Q: The target is a contact-dependent growth inhibition system immunity protein from Nocardiopsis tropica.

Target sequence: MKSYNGKSQILPPPSETPYSHPAKTTRQSMETLEGNFNNLYRLFGSYLHQDWTIEGETLSKVFEQNNALHEICKGIKQEAKLLLEKGYDNQFLDDIFFGQWGAGYEPEADGLDDWHHVLREIVRYCERYTEVE

Starting antibody Fv: VH: EVQLVQSGPELKKPGASVKVSCKASGYTFTAYAINWVRQAPGQGLEWMGWIRVSRGTTTYADDFKGRFVFSLDTSVSTAYLQISSLKAEDTAVYYCEREGHGINWGQGTLVTVSS VL: DIQVTQSPSSLSASVGDRVTITCITSTDIFFSLNWYQQKPGKVPKLLISGASKLQPGVPSRFSGSGSGTDFTLTISSLQPEDVATYYCLQSFGRFRTFGQGTKVEIK

A model of the two together, with the target as the first chain:
Amino acid sequence: MKSYNGKSQILPPPSETPYSHPAKTTRQSMETLEGNFNNLYRLFGSYLHQDWTIEGETLSKVFEQNNALHEICKGIKQEAKLLLEKGYDNQFLDDIFFGQWGAGYEPEADGLDDWHHVLREIVRYCERYTEVE
Amino acid sequence: EVQLVQSGPELKKPGASVKVSCKASGYTFTAYAINWVRQAPGQGLEWMGWIRVSRGTTTYADDFKGRFVFSLDTSVSTAYLQISSLKAEDTAVYYCEREGHGINWGQGTLVTVSS
Amino acid sequence: DIQVTQSPSSLSASVGDRVTITCITSTDIFFSLNWYQQKPGKVPKLLISGASKLQPGVPSRFSGSGSGTDFTLTISSLQPEDVATYYCLQSFGRFRTFGQGTKVEIK
Repeated sequence: MKSYNGKSQILPPPSETPYSHPAKTTRQSMETLEGNFNNLYRLFGSYLHQDWTIEGETLSKVFEQNNALHEICKGIKQEAKLLLEKGYDNQFLDDIFFGQWGAGYEPEADGLDDWHHVLREIVRYCERYTEVE
Repeated sequence: EVQLVQSGPELKKPGASVKVSCKASGYTFTAYAINWVRQAPGQGLEWMGWIRVSRGTTTYADDFKGRFVFSLDTSVSTAYLQISSLKAEDTAVYYCEREGHGINWGQGTLVTVSS
Repeated sequence: DIQVTQSPSSLSASVGDRVTITCITSTDIFFSLNWYQQKPGKVPKLLISGASKLQPGVPSRFSGSGSGTDFTLTISSLQPEDVATYYCLQSFGRFRTFGQGTKVEIK
């Protein structure tokens, strides 16, 4: 299932370029990320929600303490890398994760500076749980 | 040890304003959002919205956009609900709530709006 | 946006009966459904989080199941102290939605 919030009203999309800063309030915004991000959506909506510390007291502990999360780590890793490659600015990612996906996790909870740092840490944690024997 | 303590009951006339406080203790206030929930007499629970404590950003359910304003004073670990232009149908118990780890709801604040 | 339909709105059962309460959501919320118990004059109490995670101190006769759009709270053997109104809460995404509530009474 991949109902990301509907297609028509959610957030101004960024332009494809990192130098673009679209304010899309007068144009009908397409708030959906380009691509399929179902596994990240599940991570943020189901584990990193507004009361996320019940899942683990740090991002690392969330991954460590939730075995069901390990089953989708390969997908999460691929999607996080793709999102990093697209180069969205921090405010856009905040609007997606907090504004659309209902995240409650804050980068500051683990001393991280922004969402790009969080995404890099997510990749690193997923590598532990997809390659360890 | 972890508590949400709300301000006492309020009796108001239509058109007035009220500000309900919710003081948190026993945990890192900025690590959790605060939800506000309404329960009119004899009715079910209604989620009003939440405030992202770390950033002060708010999300309101559609029925609560306008006259209802969430705010914070992080120096005293307190969240606030302000209701302006009070109407009789605003009569309800208002709860602040933090989900998870044994945190119960605040004890509720009865706001009565009566001529 | 996400709608929740809780059923039944009320039920009456005998001590020892198995009681089942359901919540159906308009979209897939994975496991992000909580169950609350509210006794008259009391604040709501969290029973189950993440569809099936029983909270500390909650009797084992309570269980939750389901994922996606269909969720069930089960009381395996109803006790007199279980008289209450029960609410599900979907907590996926930006908005939270309470079910309408199920009032449970003893015959």

A: All structures and outcomes here are computed, and none has been confirmed by experiment.

Q: Numbering each chain sequentially, what does VH Tyr32Asn in CDR-H1 do?

A: It is expected to reduce affinity sharply. VH Tyr32 rests against target Thr53, but the asparagine variant cannot be placed reliably on the target, so there are no new contacts to explain the loss. The starting design remains the parent sequence.

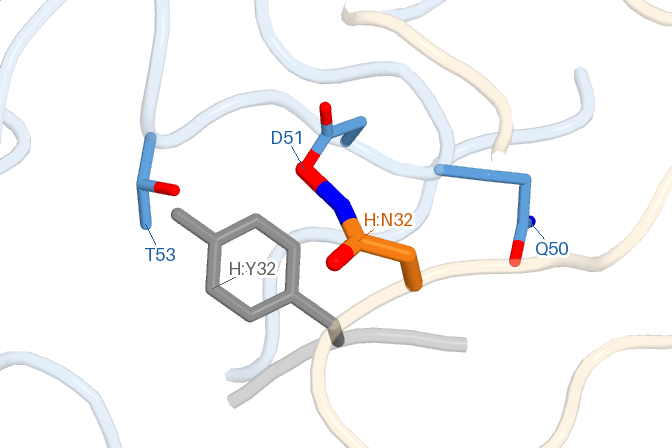
VH Tyr32Asn with target Gln50, Asp51 and Thr53, showing the old side chain in gray, the new one in orange and target residues in blue. The close-ups each come from a single predicted structure, whose polar contacts are dashed; some don't hold up in repeat predictions, and the text doesn't count them.

Q: What about VL Ser49Gln, in the framework?

A: Predicted binding is essentially unchanged. The serine only grazes target Ile54, whereas glutamine lies against it and hydrogen-bonds to target Glu55. The antibody also shifts and VH Tyr32 leaves target Thr53, which may offset the added contacts. The replacement is not kept.

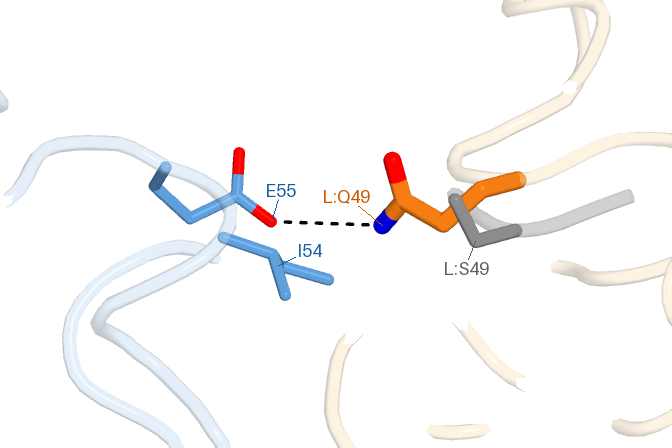
VL Ser49Gln with target Ile54 and Glu55.

Q: And VL Ser49Arg together with VH Gly100Arg in CDR-H3?

A: That gives a predicted gain, and both enter the parent sequence. VL Arg49 packs against target Ile54, hydrogen-bonds to its backbone and forms a salt bridge with target Glu55. VH Arg100 keeps glycine's backbone hydrogen bond to target Asp51 and adds packing there. As the pose adjusts, VH Asn35 and Glu99 gain hydrogen bonds to target Gln50. Neither replacement can take the credit alone.

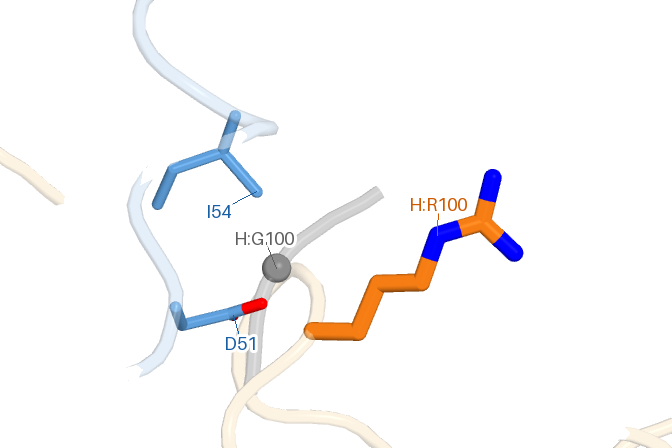
VH Gly100Arg with target Asp51 and Ile54.

Q: How does the reversion VL Arg49Ser fare alongside VL Arg94Pro in CDR-L3?

A: The pair is disfavored by the calculation, so both arginines stay. VL Ser49 gives up the salt bridge to target Glu55 and most of the contact with target Ile54. VL Arg94 hydrogen-bonds to the backbone of target Gly99 and leans on target Gln100, while proline, which cannot donate that bond, meets target Gly102 instead. Either change could account for the loss.

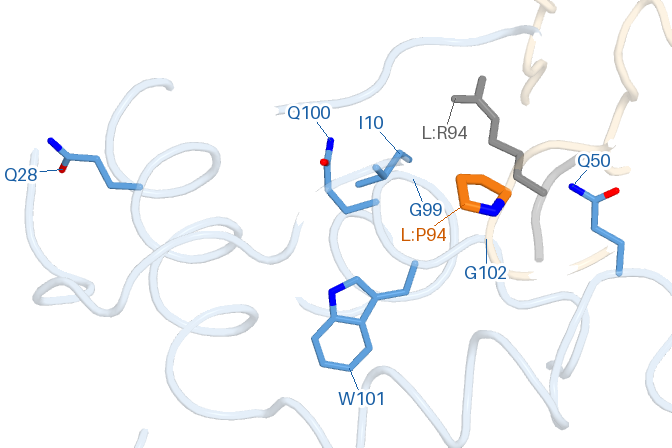
VL Arg94Pro with nearby target residues, including Gly99, Gln100, Trp101 and Gly102.

Q: What happens when VH Arg100Glu reverses the charge in CDR-H3?

A: Predicted binding is improved, and glutamate joins the parent sequence. Like arginine, it packs against target Asp51 and makes a backbone hydrogen bond to it, but it also brings like charges together, so the local contacts do not explain the gain. A new salt bridge between VH Arg52 and target Glu106 in the shifted pose may contribute.

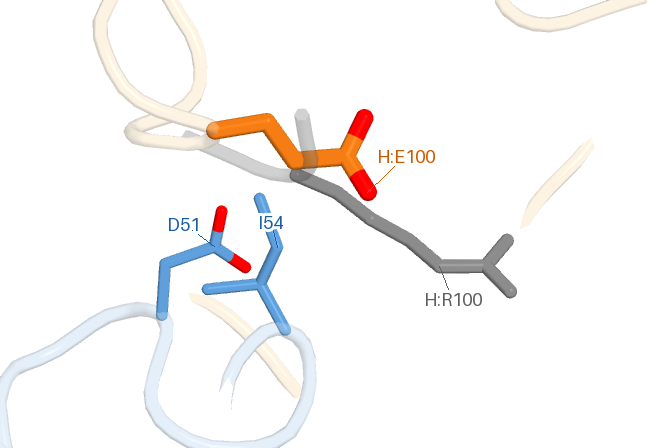
VH Arg100Glu with target Asp51 and Ile54.

Q: What comes of VH Arg52Lys in CDR-H2 with VL Ile29Thr in CDR-L1?

A: There is a predicted loss, and neither is kept. Lysine preserves arginine's packing against target Phe98 and its salt bridge with target Glu106, and adds a hydrogen bond to the backbone of target Gly104. VL Ile29 just brushes target Ser46, and threonine has no consistent partner on the target. These contacts offer no clear cause for the loss.

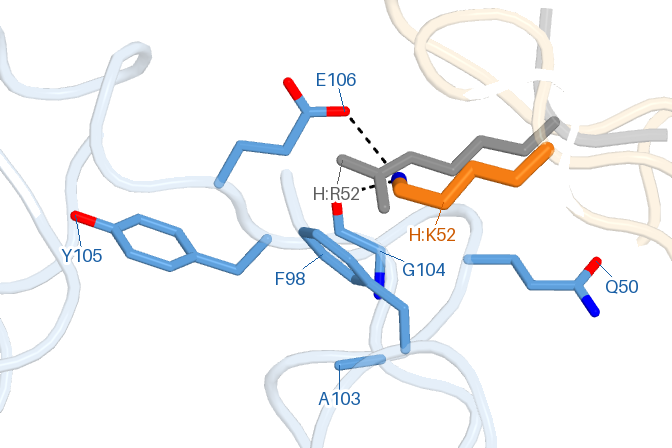
VH Arg52Lys with nearby target residues, including Phe98, Gly104 and Glu106.

Q: What does VL Arg49Met do?

A: It is strongly disfavored by the calculation, and arginine stays. VL Arg49 lies along target Ile54 and pairs with target Glu55, whereas the methionine variant yields no dependable pose. Methionine is long and flexible but uncharged, so the missing salt bridge is a plausible cause.

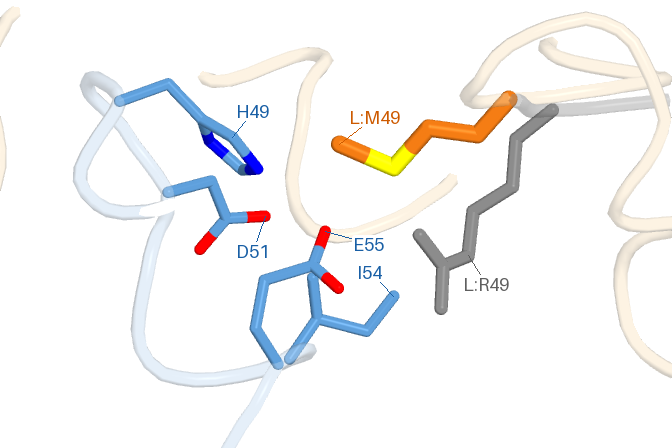
VL Arg49Met with target His49, Asp51, Ile54 and Glu55.

Q: How about VL Phe30Asp in CDR-L1 with VL Phe92Leu in CDR-L3?

A: Predicted binding is greatly reduced, and the parent sequence stands. VL Asp30 swaps the ring's packing against target Arg42 for a salt bridge to it. VL Phe92 covers target Tyr41, Arg42, Gly45 and Ser46, while leucine reaches only Tyr41 and Gly45. This helical surface may prefer broad aromatic contact, though the two effects cannot be separated here.

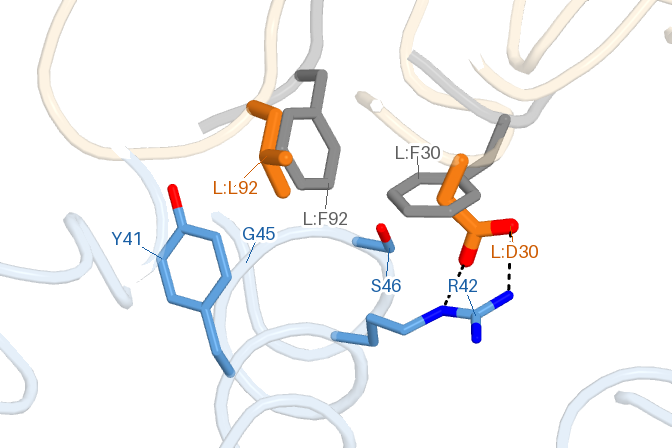
VL Phe92Leu and VL Phe30Asp with target Tyr41, Arg42, Gly45 and Ser46.

Q: And VH Ala33Asn in CDR-H1 combined with VL Arg94Trp?

A: That variant shows a large predicted loss and is dropped. VH Ala33 sits against target Gln50, and asparagine hydrogen-bonds to that residue's backbone instead. VL Trp94 retains the bond to the backbone of target Gly99 and spreads over target Phe98, Gly99 and Gly102, but loses arginine's contacts with target Gln100. Meanwhile VH Tyr32 leaves target Asp51 and Thr53, and VH Glu99 approaches the similarly charged target Asp51. The bulkier pair may push the antibody into a poorer fit.

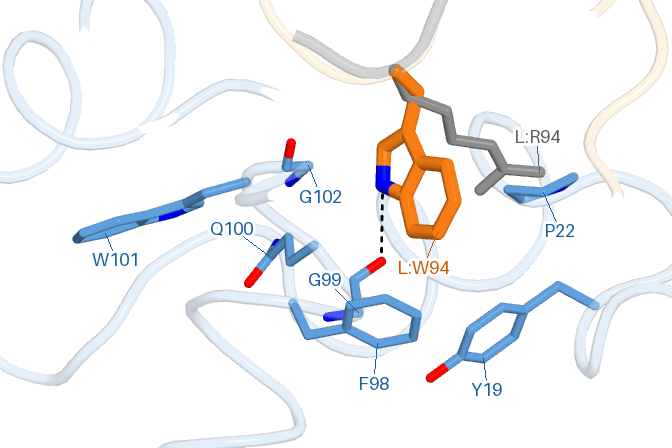
VL Arg94Trp with target residues including Phe98, Gly99, Gln100 and Gly102, with the old binder overlaid on the new pose.

Q: What is the effect of VL Phe30Ser by itself?

A: It is expected to reduce affinity substantially, so phenylalanine stays. The ring's packing against target Arg42 gives way to faint contact with target Arg42 and Ser46. VL Asp28 gains a salt bridge to that arginine, but charge pairing apparently cannot make up for the missing ring.

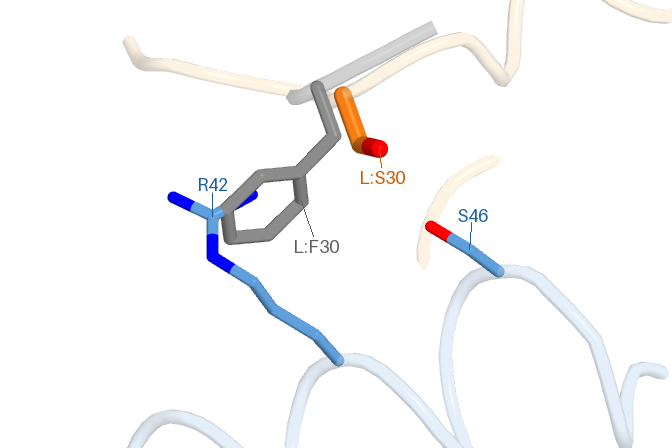
VL Phe30Ser with target Arg42 and Ser46.

Q: How do VL Phe92Trp and VL Arg96His, both in CDR-L3, do together?

A: They are heavily disfavored by the calculation, and neither is carried forward. Despite its size, tryptophan keeps only target Tyr41 and Gly45, losing target Arg42 and Ser46 just as leucine does. VL position 96 is marginal either way, with arginine skimming target His49 and histidine target Gln50. Poorer coverage of the helix may matter, but the variant does not isolate it.

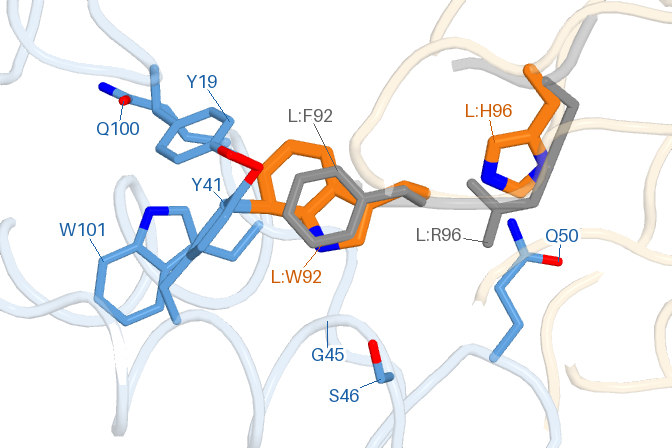
VL Phe92Trp and VL Arg96His with target residues including Tyr41, Gly45, Ser46 and Gln50, with the old binder overlaid on the new pose.

Q: What about VH Tyr32His with VL Gly93Leu in CDR-L3?

A: Predicted binding is reduced, leaving the parent sequence as it is. VH Tyr32 packs against target Asp51 and hydrogen-bonds to target Thr53, while histidine hardly reaches either. VL Gly93 makes a backbone-to-backbone hydrogen bond with target Gly45, which leucine trades for packing against target Tyr41 and Trp101. VH His101 also slips off target Ile54. The added hydrophobic contact seems not to repay these losses.

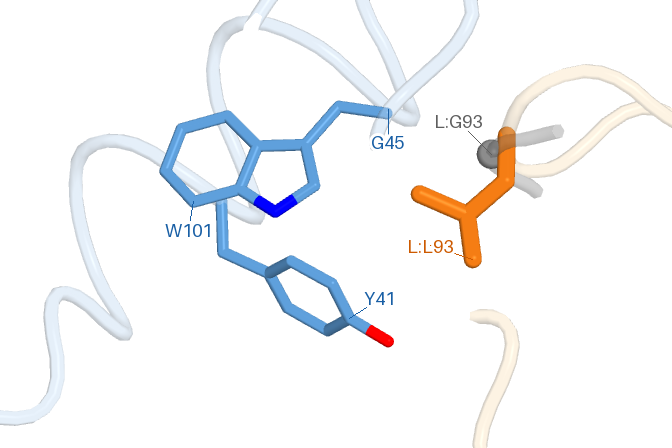
VL Gly93Leu with target Tyr41, Gly45 and Trp101.

Q: What does VH Ala31Phe in CDR-H1 do?

A: It brings a predicted loss and is not kept. Alanine lightly touches target Gln50, and phenylalanine only grazes target Gly104 and Glu108. The pose shifts, with some polar contacts gained, but VH Arg55 leaves target Phe98 and VH Glu100 loses its backbone hydrogen bond to target Asp51. The ring may disturb the fit without finding a surface of its own.

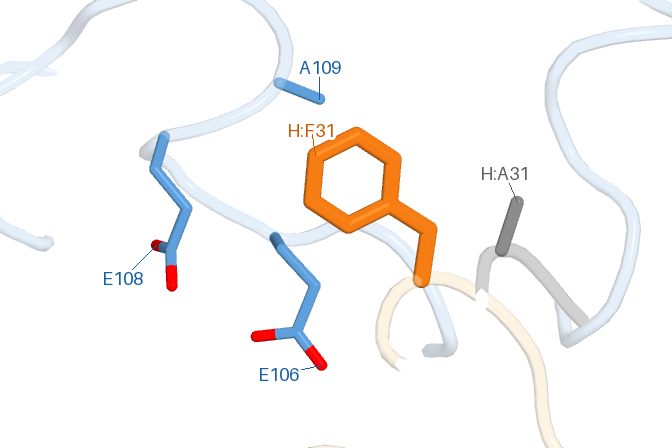
VH Ala31Phe with target Glu106, Glu108 and Ala109.

Q: And VL Phe31Thr in CDR-L1?

A: It is expected to enhance affinity greatly, and the variant becomes the parent sequence. Phenylalanine makes only glancing contact with target Arg42, whereas threonine hydrogen-bonds to target Tyr47. In the new pose, VH Arg52 meets target Gln50, VH Glu100 meets target His49, and VH His101 hydrogen-bonds to target Asp51, although other hydrogen bonds go, including that from VH Tyr32 to target Thr53. A small polar residue in place of a little-used ring probably lets the loop settle against the helix.

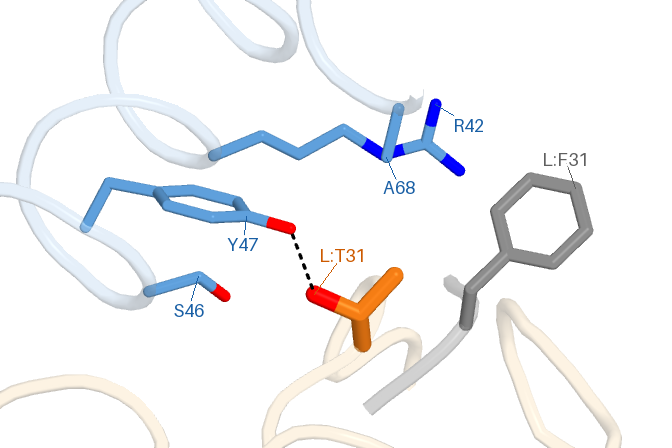
VL Phe31Thr with target Arg42, Ser46, Tyr47 and Ala68.

Q: What happens next door with VL Phe30Ile?

A: The predicted loss is large, and phenylalanine is retained. VL Phe30 now nestles among target Arg42, Ser46, Tyr47, Ala68 and Ile72, of which isoleucine keeps only Arg42. The hydrogen bonds from VL Thr31 to target Tyr47 and from the VL Ile29 backbone to target Ser46 also disappear. Hydrophobicity alone seems insufficient without the ring's reach and flat shape.

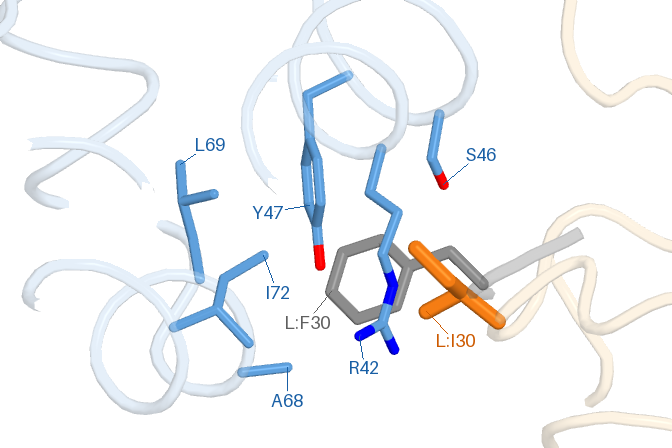
VL Phe30Ile with target Arg42, Ser46, Tyr47, Ala68, Leu69 and Ile72.

Q: Which design comes out best overall?

A: The one carrying VH Gly100Glu, VL Ser49Arg and VL Phe31Thr. Its predicted binding is much improved over the start, and its interface is modelled with confidence.

Final sequence: VH: EVQLVQSGPELKKPGASVKVSCKASGYTFTAYAINWVRQAPGQGLEWMGWIRVSRGTTTYADDFKGRFVFSLDTSVSTAYLQISSLKAEDTAVYYCEREEHGINWGQGTLVTVSS VL: DIQVTQSPSSLSASVGDRVTITCITSTDIFTSLNWYQQKPGKVPKLLIRGASKLQPGVPSRFSGSGSGTDFTLTISSLQPEDVATYYCLQSFGRFRTFGQGTKVEIK

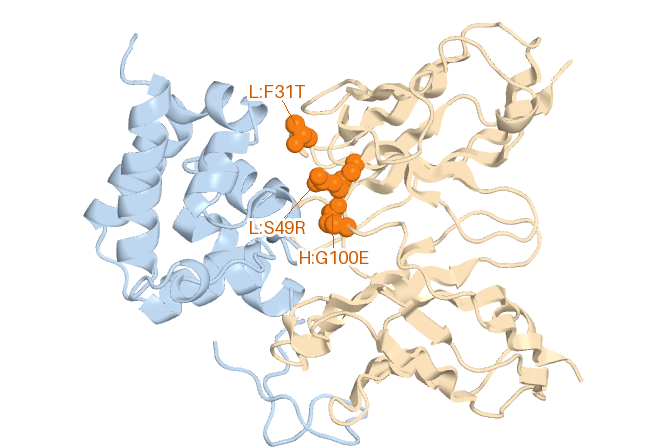
The whole final complex, with the target in pale blue, the binder in pale orange and side chains that differ from the start as orange spheres.

Q: So what does this target want from a binder?

A: Along the target's helical stretch from Tyr41 to Tyr47, the predictions favor phenylalanine at VL 30 and a small hydrogen-bonding residue, threonine, at VL 31. They also support keeping VL Phe92 and Gly93, though that evidence comes only from paired replacements. At target Ile54 and Glu55, they favor arginine at VL 49, which supplies both packing and a positive charge.

Around target His49, Gln50 and Asp51, the modelled interface draws on VH Tyr32, Ala33, Trp50 and CDR-H3, where VH Arg98 pairs with the aspartate and glutamate is preferred to arginine at VH 100 for reasons that remain unclear. VH Arg52 and Arg55 cover target Phe98, and VH Arg55 forms salt bridges with target Asp94 and Glu106.

The predictions argue against a small or branched residue at VL 30, asparagine at VH 32, methionine at VL 49, and a bulky ring with little to rest on at position 31 of either chain. They also favor judging the whole pose, since an added hydrogen bond or salt bridge often accompanies a predicted loss.